Side-chain replacements in an antibody against a halobacterial CBS domain protein

The target, a CBS domain containing protein from Halobacteria, offers a surface crowded with charge. Aspartates and glutamates line its loops and strands, a nearby helix carries a cluster of arginines, and a few nonpolar side chains lie between them. A binder has to pair with both kinds of charge while paying the cost of stripping water from them.

Target sequence: MLIKEIMTEDFAAVERNETLDRAVRAMLRDDVNHVVVEEGETPSAIITRRKVLHACYQTDSPLSEIPVSGFDRGFEAMIEPNTTALLAVGRIQNSEVSCLPVVDEMEVLGILTKDDIIDNVSNITSDTLRRDDRRSEWTDA

Starting antibody Fv: VH: EVQLVESGGGLVQPGGSLRLSCAASGFTSGSGRSDWVRQAPGKGLEWVADVKEYKGKAIYNQRFKGRFTLSVDRSKNTLYLQMNSLRAEDTAVYYCARKRRHSERGRYWGQGTLVTVSS VL: DIQMTQSPSSLSASVGDRVTITCKASQDIKYYLAWYQQKPGKAPKLLIYSADELQTGVPSRFSGSGSGTDFTLTISSLQPEDFATYYCQQTTKLSATFGQGTKVEIK

Here is the predicted structure of the unmutated complex.
């Protein structure tokens, strides 16, 4: 299973010239822990829930006064779309990141989150339990 | 900057086929979602299908199930809509639209191509 | 599929009027709604995305509101160039369906 098959393509985003309250608004509206920073539709960084908390603690400022541009420091790590899910798990475990941008030929195609991995492990487990010898048919599956 | 050019429209008899093309410039290949939207004369907008350009996974309006196929040639940065078993009610202007998947921002529309289905 | 119902289907208004167009979804679409303007013979133009976000280059007299199933497009002071047909579109991951349109005519 390749990460291009499981990645989040419709990730939340915020413009570089906006303030952190807009990023938090996107997190809350989409129920996600991360928001991609863009400049004119070019992704350049990821703001995580943890980075928001750190900024609030360090600056003691309202979210509306903290510029998104302060988080635009590039991607700490990235992964290629043809990487296997197993290798991707290792990258996430070793790097203390909650998600990875999926990049091909300098274009961000999506992001890989821990939830993407968990959701697909559950699907694999469900499909295994549906094999012929264990089929107790839930007909709407 | 970003330009979308539809082509392949024209007059076709009922039961015939057409392939519409949407060539894009100013996009890098393999990003975003693309869709086709049609508008019959004097009528509203009707979504036809969309595709995740990198995965090639298409989702269709159920009204066109089995008759229309959407595909992407990433090397040519071009979208295709193959229309088979055409009917008079398929007469419309067909627009392509392309966007990055994560938002509606930056959605770009072509000028449309007219498809006329009549005997 | 999610059905999108606009009202009114048409309206007449004078320059300077406040115009309100509504759109109702058949199920909860949160804020995944866009508004388009279309003039005769032209491709649709995006006005509002994510229910209330103004697209770059769109005049501030346009605004969107609502969430869940009920949404509103407001033109605070109608201008001669606003004579057009307006469409809402749900933009969830499932499909992308349009409302039937609202034609705004100037008296």
């Amino acid at each position: 299973m390749l990460i291009k098959e499981i990645m989040t393509e419709d990730f939340a985003a915020v413009e570089r010239n906006e303030t952190l309250d807009r990023a938090v608004r996107a997190m809350l509206r989409d129920d996600v822990n991360h928001v991609v920073v863009e400049e004119g539709e070019t992704p350049s960084a990821i703001i995580t829930r943890r980075k928001v908390l750190h900024a609030c603690y360090q600056t003691d400022s309202p979210l509306s006064e903290i510029p998104v541009s302060g988080f635009d420091r590039g991607f700490e790590a990235m992964i290629e779309p043809n990487t296997t899910a197993l290798l991707a798990v290792g990258r996430i475990q070793n790097s203390e990141v909650s998600c990875l941008p999926v990049v091909d030929e300098m274009e961000v195609l999506g992001i890989l989150t821990k939830d993407d991995i968990i959701d697909n492990v559950s699907n694999i487990t469900s499909d295994t339990l549906r094999r012929d010898d264990r089929r107790s048919e839930w007909t709407d599956a | 900057e970003v330009q979308l050019v539809e082509s392949g429209g024209g007059l076709v008899q009922p039961g015939g086929s057409l392939r519409l093309s949407c060539a894009a410039s100013g996009f890098t290949s393999g990003s975003g979602r693309s869709d086709w939207v049609r508008q019959a004369p004097g009528k509203g907008l009707e979504w036809v299908a969309d595709v995740k350009e990198y995965k090639g996974k298409a989702i269709y309006n159920q009204r066109f199930k089995g008759r229309f196929t959407l595909s992407v040639d990433r090397s040519k940065n071009t979208l295709y809509l193959q229309m088979n078993s055409l009917r008079a009610e398929d007469t419309a202007v067909y627009y392509c639209a392309r966007k990055r998947r994560h938002s509606e921002r930056g959605r770009y529309w072509g000028q449309g191509t007219l498809v006329t289905v009549s005997s | 599929d999610i059905q999108m119902t606009q009202s009114p289907s048409s309206l007449s208004a004078s320059v300077g009027d406040r115009v309100t167009i509504t759109c109702k979804a058949s199920q909860d679409i949160k804020y995944y709604l866009a508004w388009y303007q279309q003039k005769p013979g032209k491709a649709p133009k995006l006005l509002i995305y994510s229910a209330d976000e103004l697209q770059t280059g769109v005049p501030s007299r346009f605004s969107g509101s609502g969430s869940g199933t009920d949404f509103t497009l407001t033109i605070s002071s109608l201008q001669p160039e606003d004579f057009a047909t307006y469409y809402c579109q749900q933009t969830t991951k499932l499909s992308a369906t349009f409302g039937q349109g609202t034609k705004v005519e100037i008296k």

All structures and binding effects described here come from computation, and none has been measured in a laboratory. Binder residues are marked HC (heavy chain) or LC (light chain) and numbered sequentially along each chain, while unmarked residues belong to the target. Each mutant is built from, and compared with, the best design so far, called the reference.

1. The first mutant is HC S29F/H102V/R105E. In the starting design, HC S29 in CDR-H1 grazes E107. In CDR-H3, HC H102 rests against D10 and F11 and hydrogen-bonds to E38, while HC R105 forms a salt bridge with E15. Predicted binding is essentially unchanged, so the starting design remains the reference. The valine settles against F11, A12 and D30, and HC R100 picks up a salt bridge with E38, but the phenylalanine and glutamate find no lasting partners. Gains and losses may be cancelling.

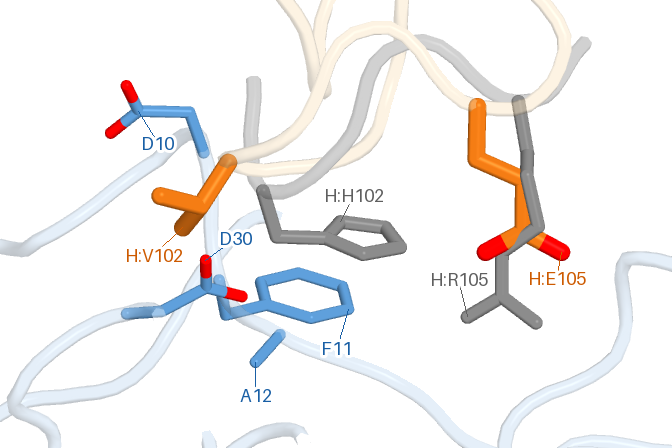
HC H102V and R105E are shown with target D10, F11, A12 and D30, with old side chains in gray, new ones in orange and target residues in blue. Each close-up shows one of several predicted models, with close polar atoms joined by dashes; the discussion ignores those that don't recur across predictions.

2. LC Y31L replaces a CDR-L1 tyrosine that lies against R29 and hydrogen-bonds to D30. The mutant is predicted to bind more weakly and is set aside. No reliable model of the complex emerges. Leucine has neither a hydroxyl nor a flat ring, and a ring is plausibly the better partner for an arginine side chain.

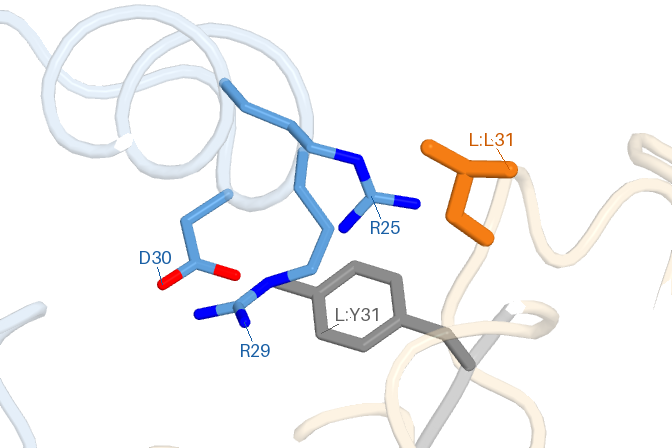
LC Y31L is shown with target R25, R29 and D30.

3. HC H102V/LC Y32R alters the histidine that contacts D10, F11 and E38, along with a CDR-L1 tyrosine that only brushes D30. Predicted binding is much stronger, and this mutant becomes the reference. The antibody shifts on the target. HC V102 makes backbone-to-backbone hydrogen bonds with D10 and F11 and nestles against F11, A12 and D30, while LC R32 sits loosely near R29, D30 and D31. HC S31 gains a hydrogen bond to E9, although HC R105 loses its bridge to E15. A compact valine may let the backbones approach, and the arginine may suit the nearby aspartates, but their contributions cannot be separated.

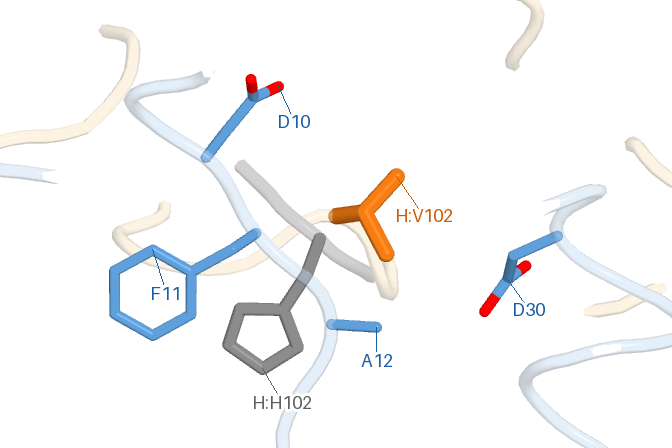
HC H102V is shown with target D10, F11, A12 and D30.

4. In LC K30R/E53M, the lysine being replaced makes only glancing contact with D31, whereas the CDR-L2 glutamate forms salt bridges with R22 and R25. The calculation strongly disfavors this mutant, and the reference stands. The binding arrangement becomes uncertain. Lysine to arginine preserves charge, so the likelier cause is the loss of a carboxylate facing the target's basic helix.

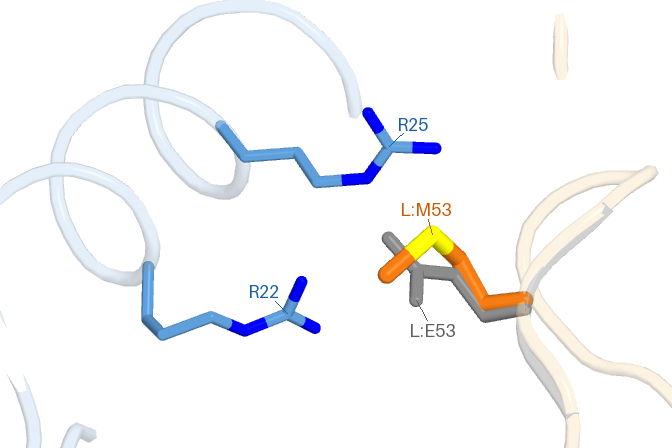
LC E53M is shown with target R22 and R25.

5. HC R101Y changes a CDR-H3 arginine that leans on F11 and A13 and pairs with E38. This mutant outperforms the reference in silico and takes its place. The tyrosine keeps the contacts with F11 and A13, and both packs against and hydrogen-bonds to E38. Next door, HC R100 now bridges to E38 and engages the backbone of E41, while HC R105 gives up a bridge to E18. The ring probably suits this partly nonpolar patch, with the neighboring arginine taking over the charge pairing.

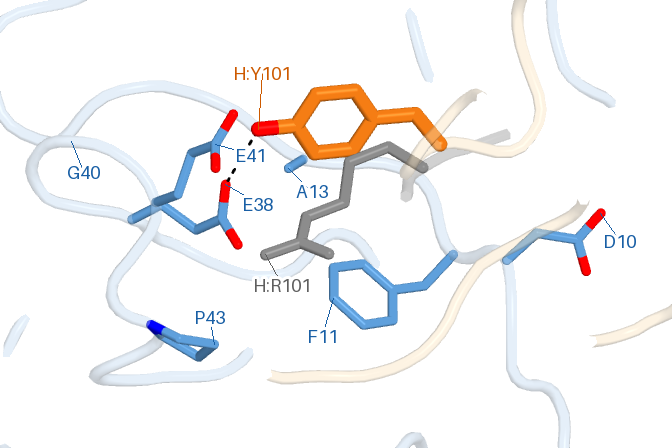
HC R101Y is shown with target F11, A13, E38 and E41.

6. HC K52Y/LC E53S/LC T92Y involves three loops. HC K52 in CDR-H2 pairs with D10, LC E53 pairs with R22 and R25, and LC T92 in CDR-L3 has no persistent contact. The mutant is predicted to bind far more weakly and is dropped. It yields no dependable model. Removing charge partners on both the acidic and basic sides of the site is a reasonable explanation, though the bulk added at LC 92 could also matter.

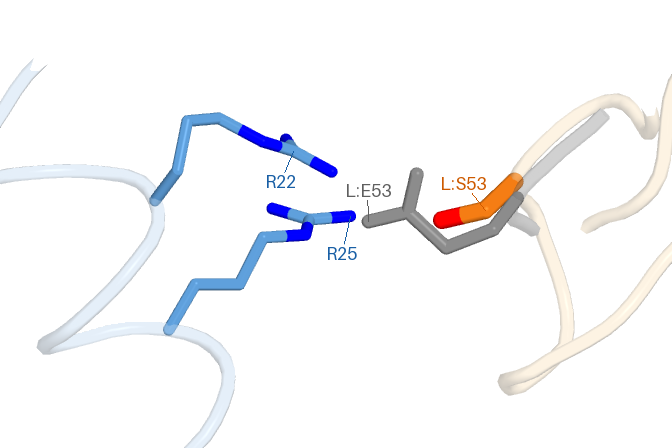
LC E53S is shown with target R22 and R25.

7. HC Y101H/LC E53W exchanges the tyrosine lying against F11, A13 and E38, together with the glutamate that pairs with R22 and R25. It underperforms by a wide margin in silico, leaving the reference in place. Histidine retains the hydrogen bond to E38 but no longer packs against that residue. Tryptophan spreads over R22, R25 and A26 without forming salt bridges. As with methionine and serine at LC 53, the result suggests that a neutral side chain is a poor substitute for the negative charge.

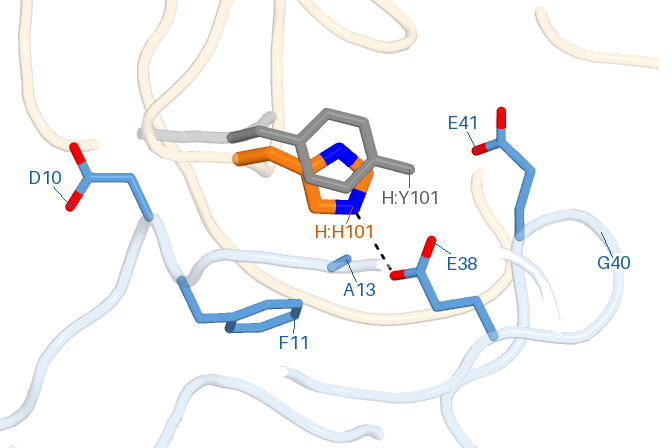
HC Y101H is shown with target F11, A13 and E38.

8. HC G30R/HC G32R/LC Y31F puts side chains on two CDR-H1 glycines and removes a tyrosine hydroxyl. HC G30 hydrogen-bonds through its backbone to E107, HC G32 skims E9, and LC Y31 rests on R29. The calculation shows no clear preference, and the reference is kept. HC R32 stretches across E9, D10 and F11 to hydrogen-bond with the backbone of V108 and L109, but HC R30 hardly reaches E107 and HC S31 loses its bond to E9. LC F31 still lies against R29, consistent with the ring mattering more than the hydroxyl.

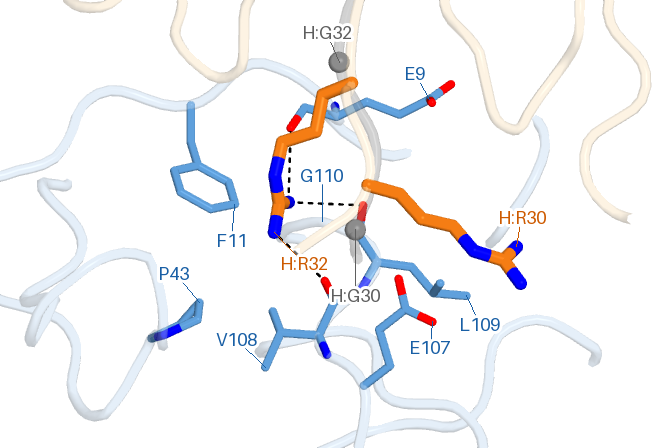
HC G32R and G30R are shown with target E9, F11, E107, V108 and L109.

9. HC G30K/G32K/Y101I varies the same glycines, beside E107 and E9, plus the tyrosine that contacts F11, A13 and E38. Predicted binding is weaker, so these replacements are not carried forward. The antibody moves, and isoleucine ends up against E41, away from the tyrosine's partners. HC K30 keeps only the backbone bond to E107, and HC K32 bonds to the backbone of V108. Salt bridges appear elsewhere, but they apparently fail to compensate for the displaced contacts.

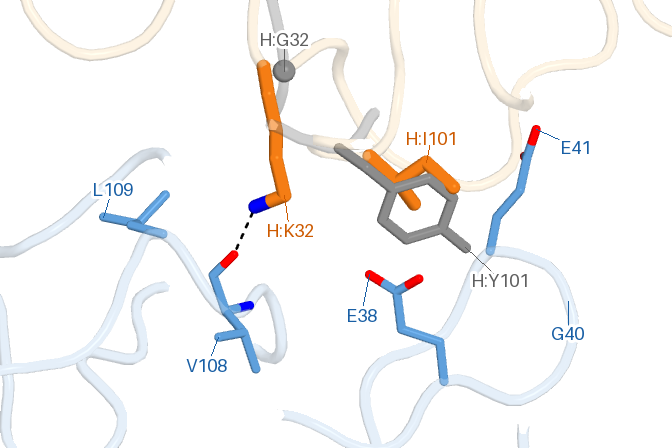
HC Y101I and G32K are shown with target E38, E41, V108 and L109.

10. HC Y101R/LC Y31K/LC R32Y restores two starting residues and introduces a lysine. In the reference, HC Y101 contacts F11, A13 and E38, LC Y31 lies on R29, and LC R32 hovers near R29, D30 and D31. The mutant is heavily disfavored by the calculation and is discarded. Its position on the target cannot be modelled with confidence. It undoes the favorable replacement at HC 101, and a lysine facing R29 may add repulsion.

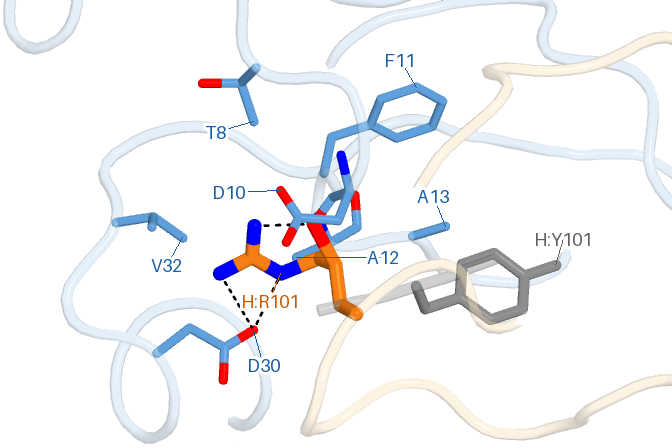
HC Y101R is shown with target D10, F11, A12 and A13.

11. HC R33N/LC D52E changes a CDR-H1 arginine paired with D10 and a CDR-L2 aspartate paired with R25 and R29. Predicted binding is far weaker, and the reference is retained. No convincing complex is obtained. Asparagine cannot form a salt bridge, and glutamate, though still negative, may be too long for the aspartate's position. Either could be responsible.

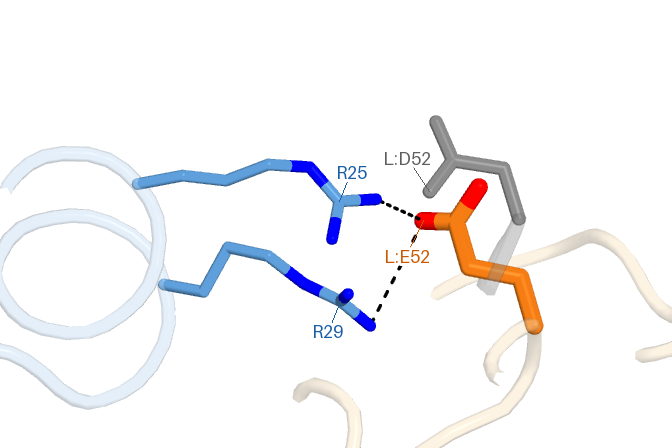
LC D52E is shown with target R25 and R29.

12. HC G30D/LC Y31S replaces the glycine whose backbone bonds to E107 and the tyrosine lying against R29. This mutant is predicted to bind much more weakly and goes no further. The model does not settle on a trustworthy arrangement. Aspartate would bring a negative charge close to E107, and serine would leave R29 without its aromatic partner.

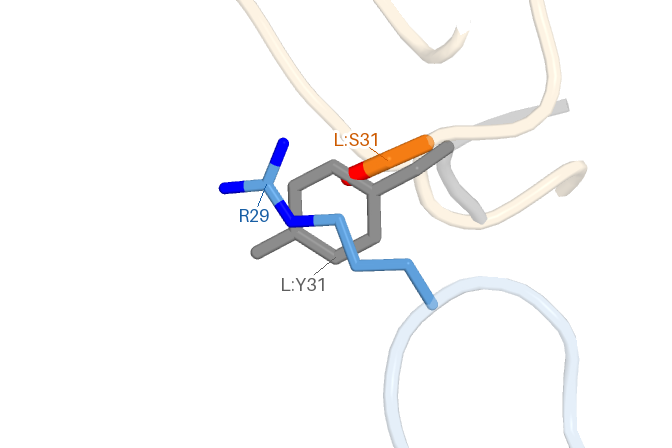
LC Y31S is shown with target R29.

13. HC G30R/G32R/E53M revisits the glycines next to E107 and E9 and changes a CDR-H2 glutamate that lightly touches E9. The calculation favors this mutant, which becomes the reference. HC R30 forms a salt bridge with E107, and HC R32 packs on E9 and F11 while bonding to the backbone of V108 and L109. HC M53 remains peripheral, and HC Y101 loses contact with F11. The same arginines bring no net gain in mutant 8, which keeps HC E53 and carries LC Y31F. Removing a negative charge near E9 may therefore help, but so may retaining the LC tyrosine.

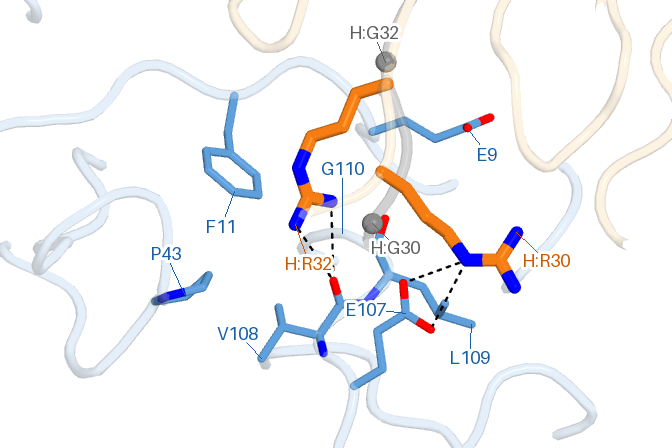
HC G32R and G30R are shown with target E9, F11, E107, V108 and L109.

14. HC R32K/HC Y101F/LC R32L alters the arginine bonded to the backbone of V108 and L109, the tyrosine bonded to E38, and the arginine loosely adjoining D30 and D31. The mutant falls far short of the reference in silico and is not kept. The antibody shifts, with HC K32 only grazing E41 and E107, HC F101 moving to G40 and E41, and LC L32 making no stable contact. These chemical differences may matter together, since lysine lacks arginine's broad hydrogen-bonding head and phenylalanine has no hydroxyl to offer E38.

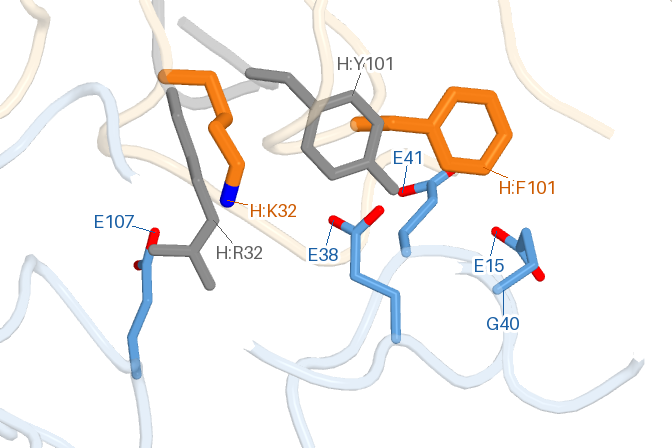
HC Y101F and R32K are shown with target E38, G40, E41 and E107.

15. HC K55Y replaces a CDR-H2 lysine that runs along E5 and E9, hydrogen-bonds to the backbone of M7, and bonds through its own backbone to E9. Predicted binding is much weaker, so the lysine stays. The tyrosine lies against K4 and L109 instead, and the antibody shifts, costing HC R30 its bridge to E107. A flexible, positive side chain seems better suited to this acidic stretch.

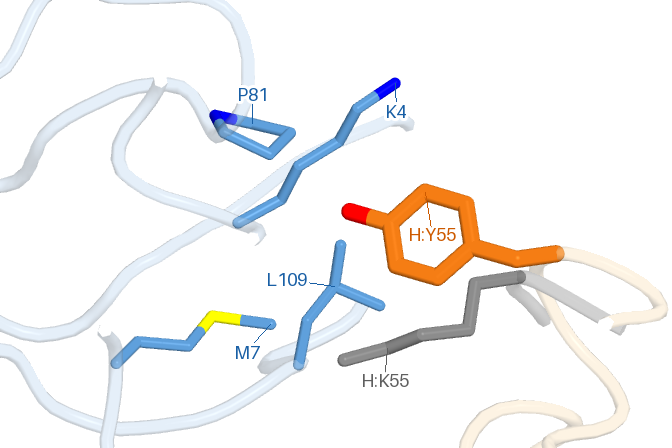
HC K55Y is shown with target K4, M7, P81 and L109.

16. HC S103H enlarges a CDR-H3 serine that just reaches D30. The calculation strongly disfavors it, and the serine is retained. Histidine does pack against and hydrogen-bond to D30, but the antibody moves and HC R32 loses its contacts with E9 and V108. The larger side chain probably makes its local bond at the expense of the overall fit.

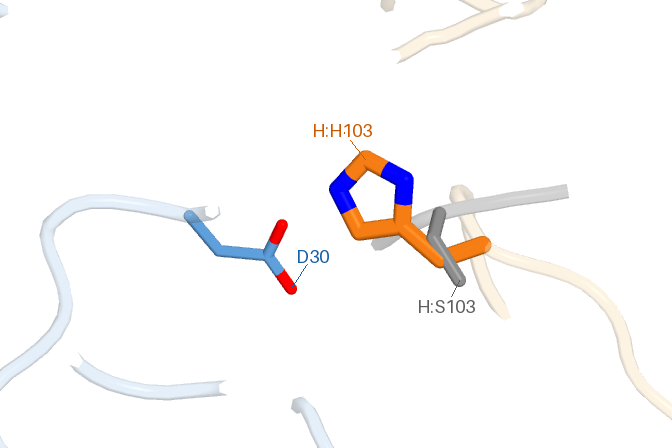
HC S103H is shown with target D30.

The best design overall is mutant 13, which carries HC G30R/G32R/E53M/R101Y/H102V and LC Y32R. It is predicted to bind much more tightly than the starting antibody, and its interface is modelled with confidence.

Final sequences: VH: EVQLVESGGGLVQPGGSLRLSCAASGFTSRSRRSDWVRQAPGKGLEWVADVKMYKGKAIYNQRFKGRFTLSVDRSKNTLYLQMNSLRAEDTAVYYCARKRYVSERGRYWGQGTLVTVSS VL: DIQMTQSPSSLSASVGDRVTITCKASQDIKYRLAWYQQKPGKAPKLLIYSADELQTGVPSRFSGSGSGTDFTLTISSLQPEDFATYYCQQTTKLSATFGQGTKVEIK

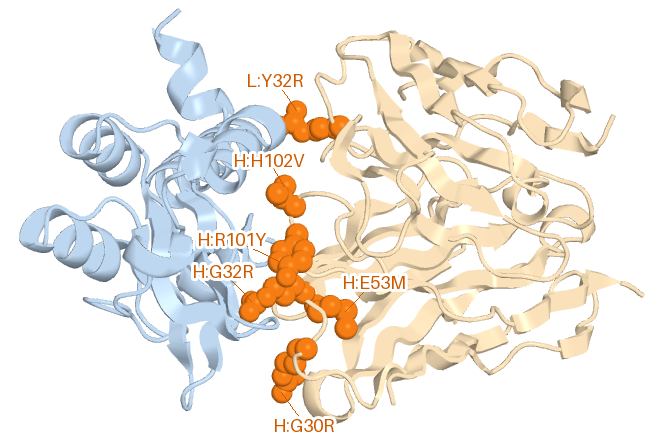
The whole final complex is shown with the target in pale blue, the binder in pale orange and side chains that differ from the start as orange spheres.

The predictions favor a binder whose charges mirror the two sides of this site. On the acidic side, HC R33 and HC K52 pair with D10, HC R30 with E107, HC R98 with E41, HC R100 with E38 and E41, and HC R105 with E15. On the basic helix, LC D52 and LC E53 meet R22, R25 and R29, with an aromatic ring at LC 31 lying against R29 and LC K30 pairing with nearby D31.

Beyond charge, the favored design has a tyrosine at HC 101 for A13 and E38, a compact valine at HC 102 beside F11 and A12, and an arginine at HC 32 reaching the backbone of V108 and L109. HC Y54 covers K4, M7, E9 and L109. Single replacements specifically support tyrosine over arginine at HC 101, tyrosine over leucine at LC 31, lysine over tyrosine at HC 55, and serine over histidine at HC 103. The other preferences are inferred from combined changes or modelled contacts.

The calculations argue against neutralizing LC 53, removing the ring at LC 31, or adding bulk that gains a local contact while shifting the antibody away from its other partners.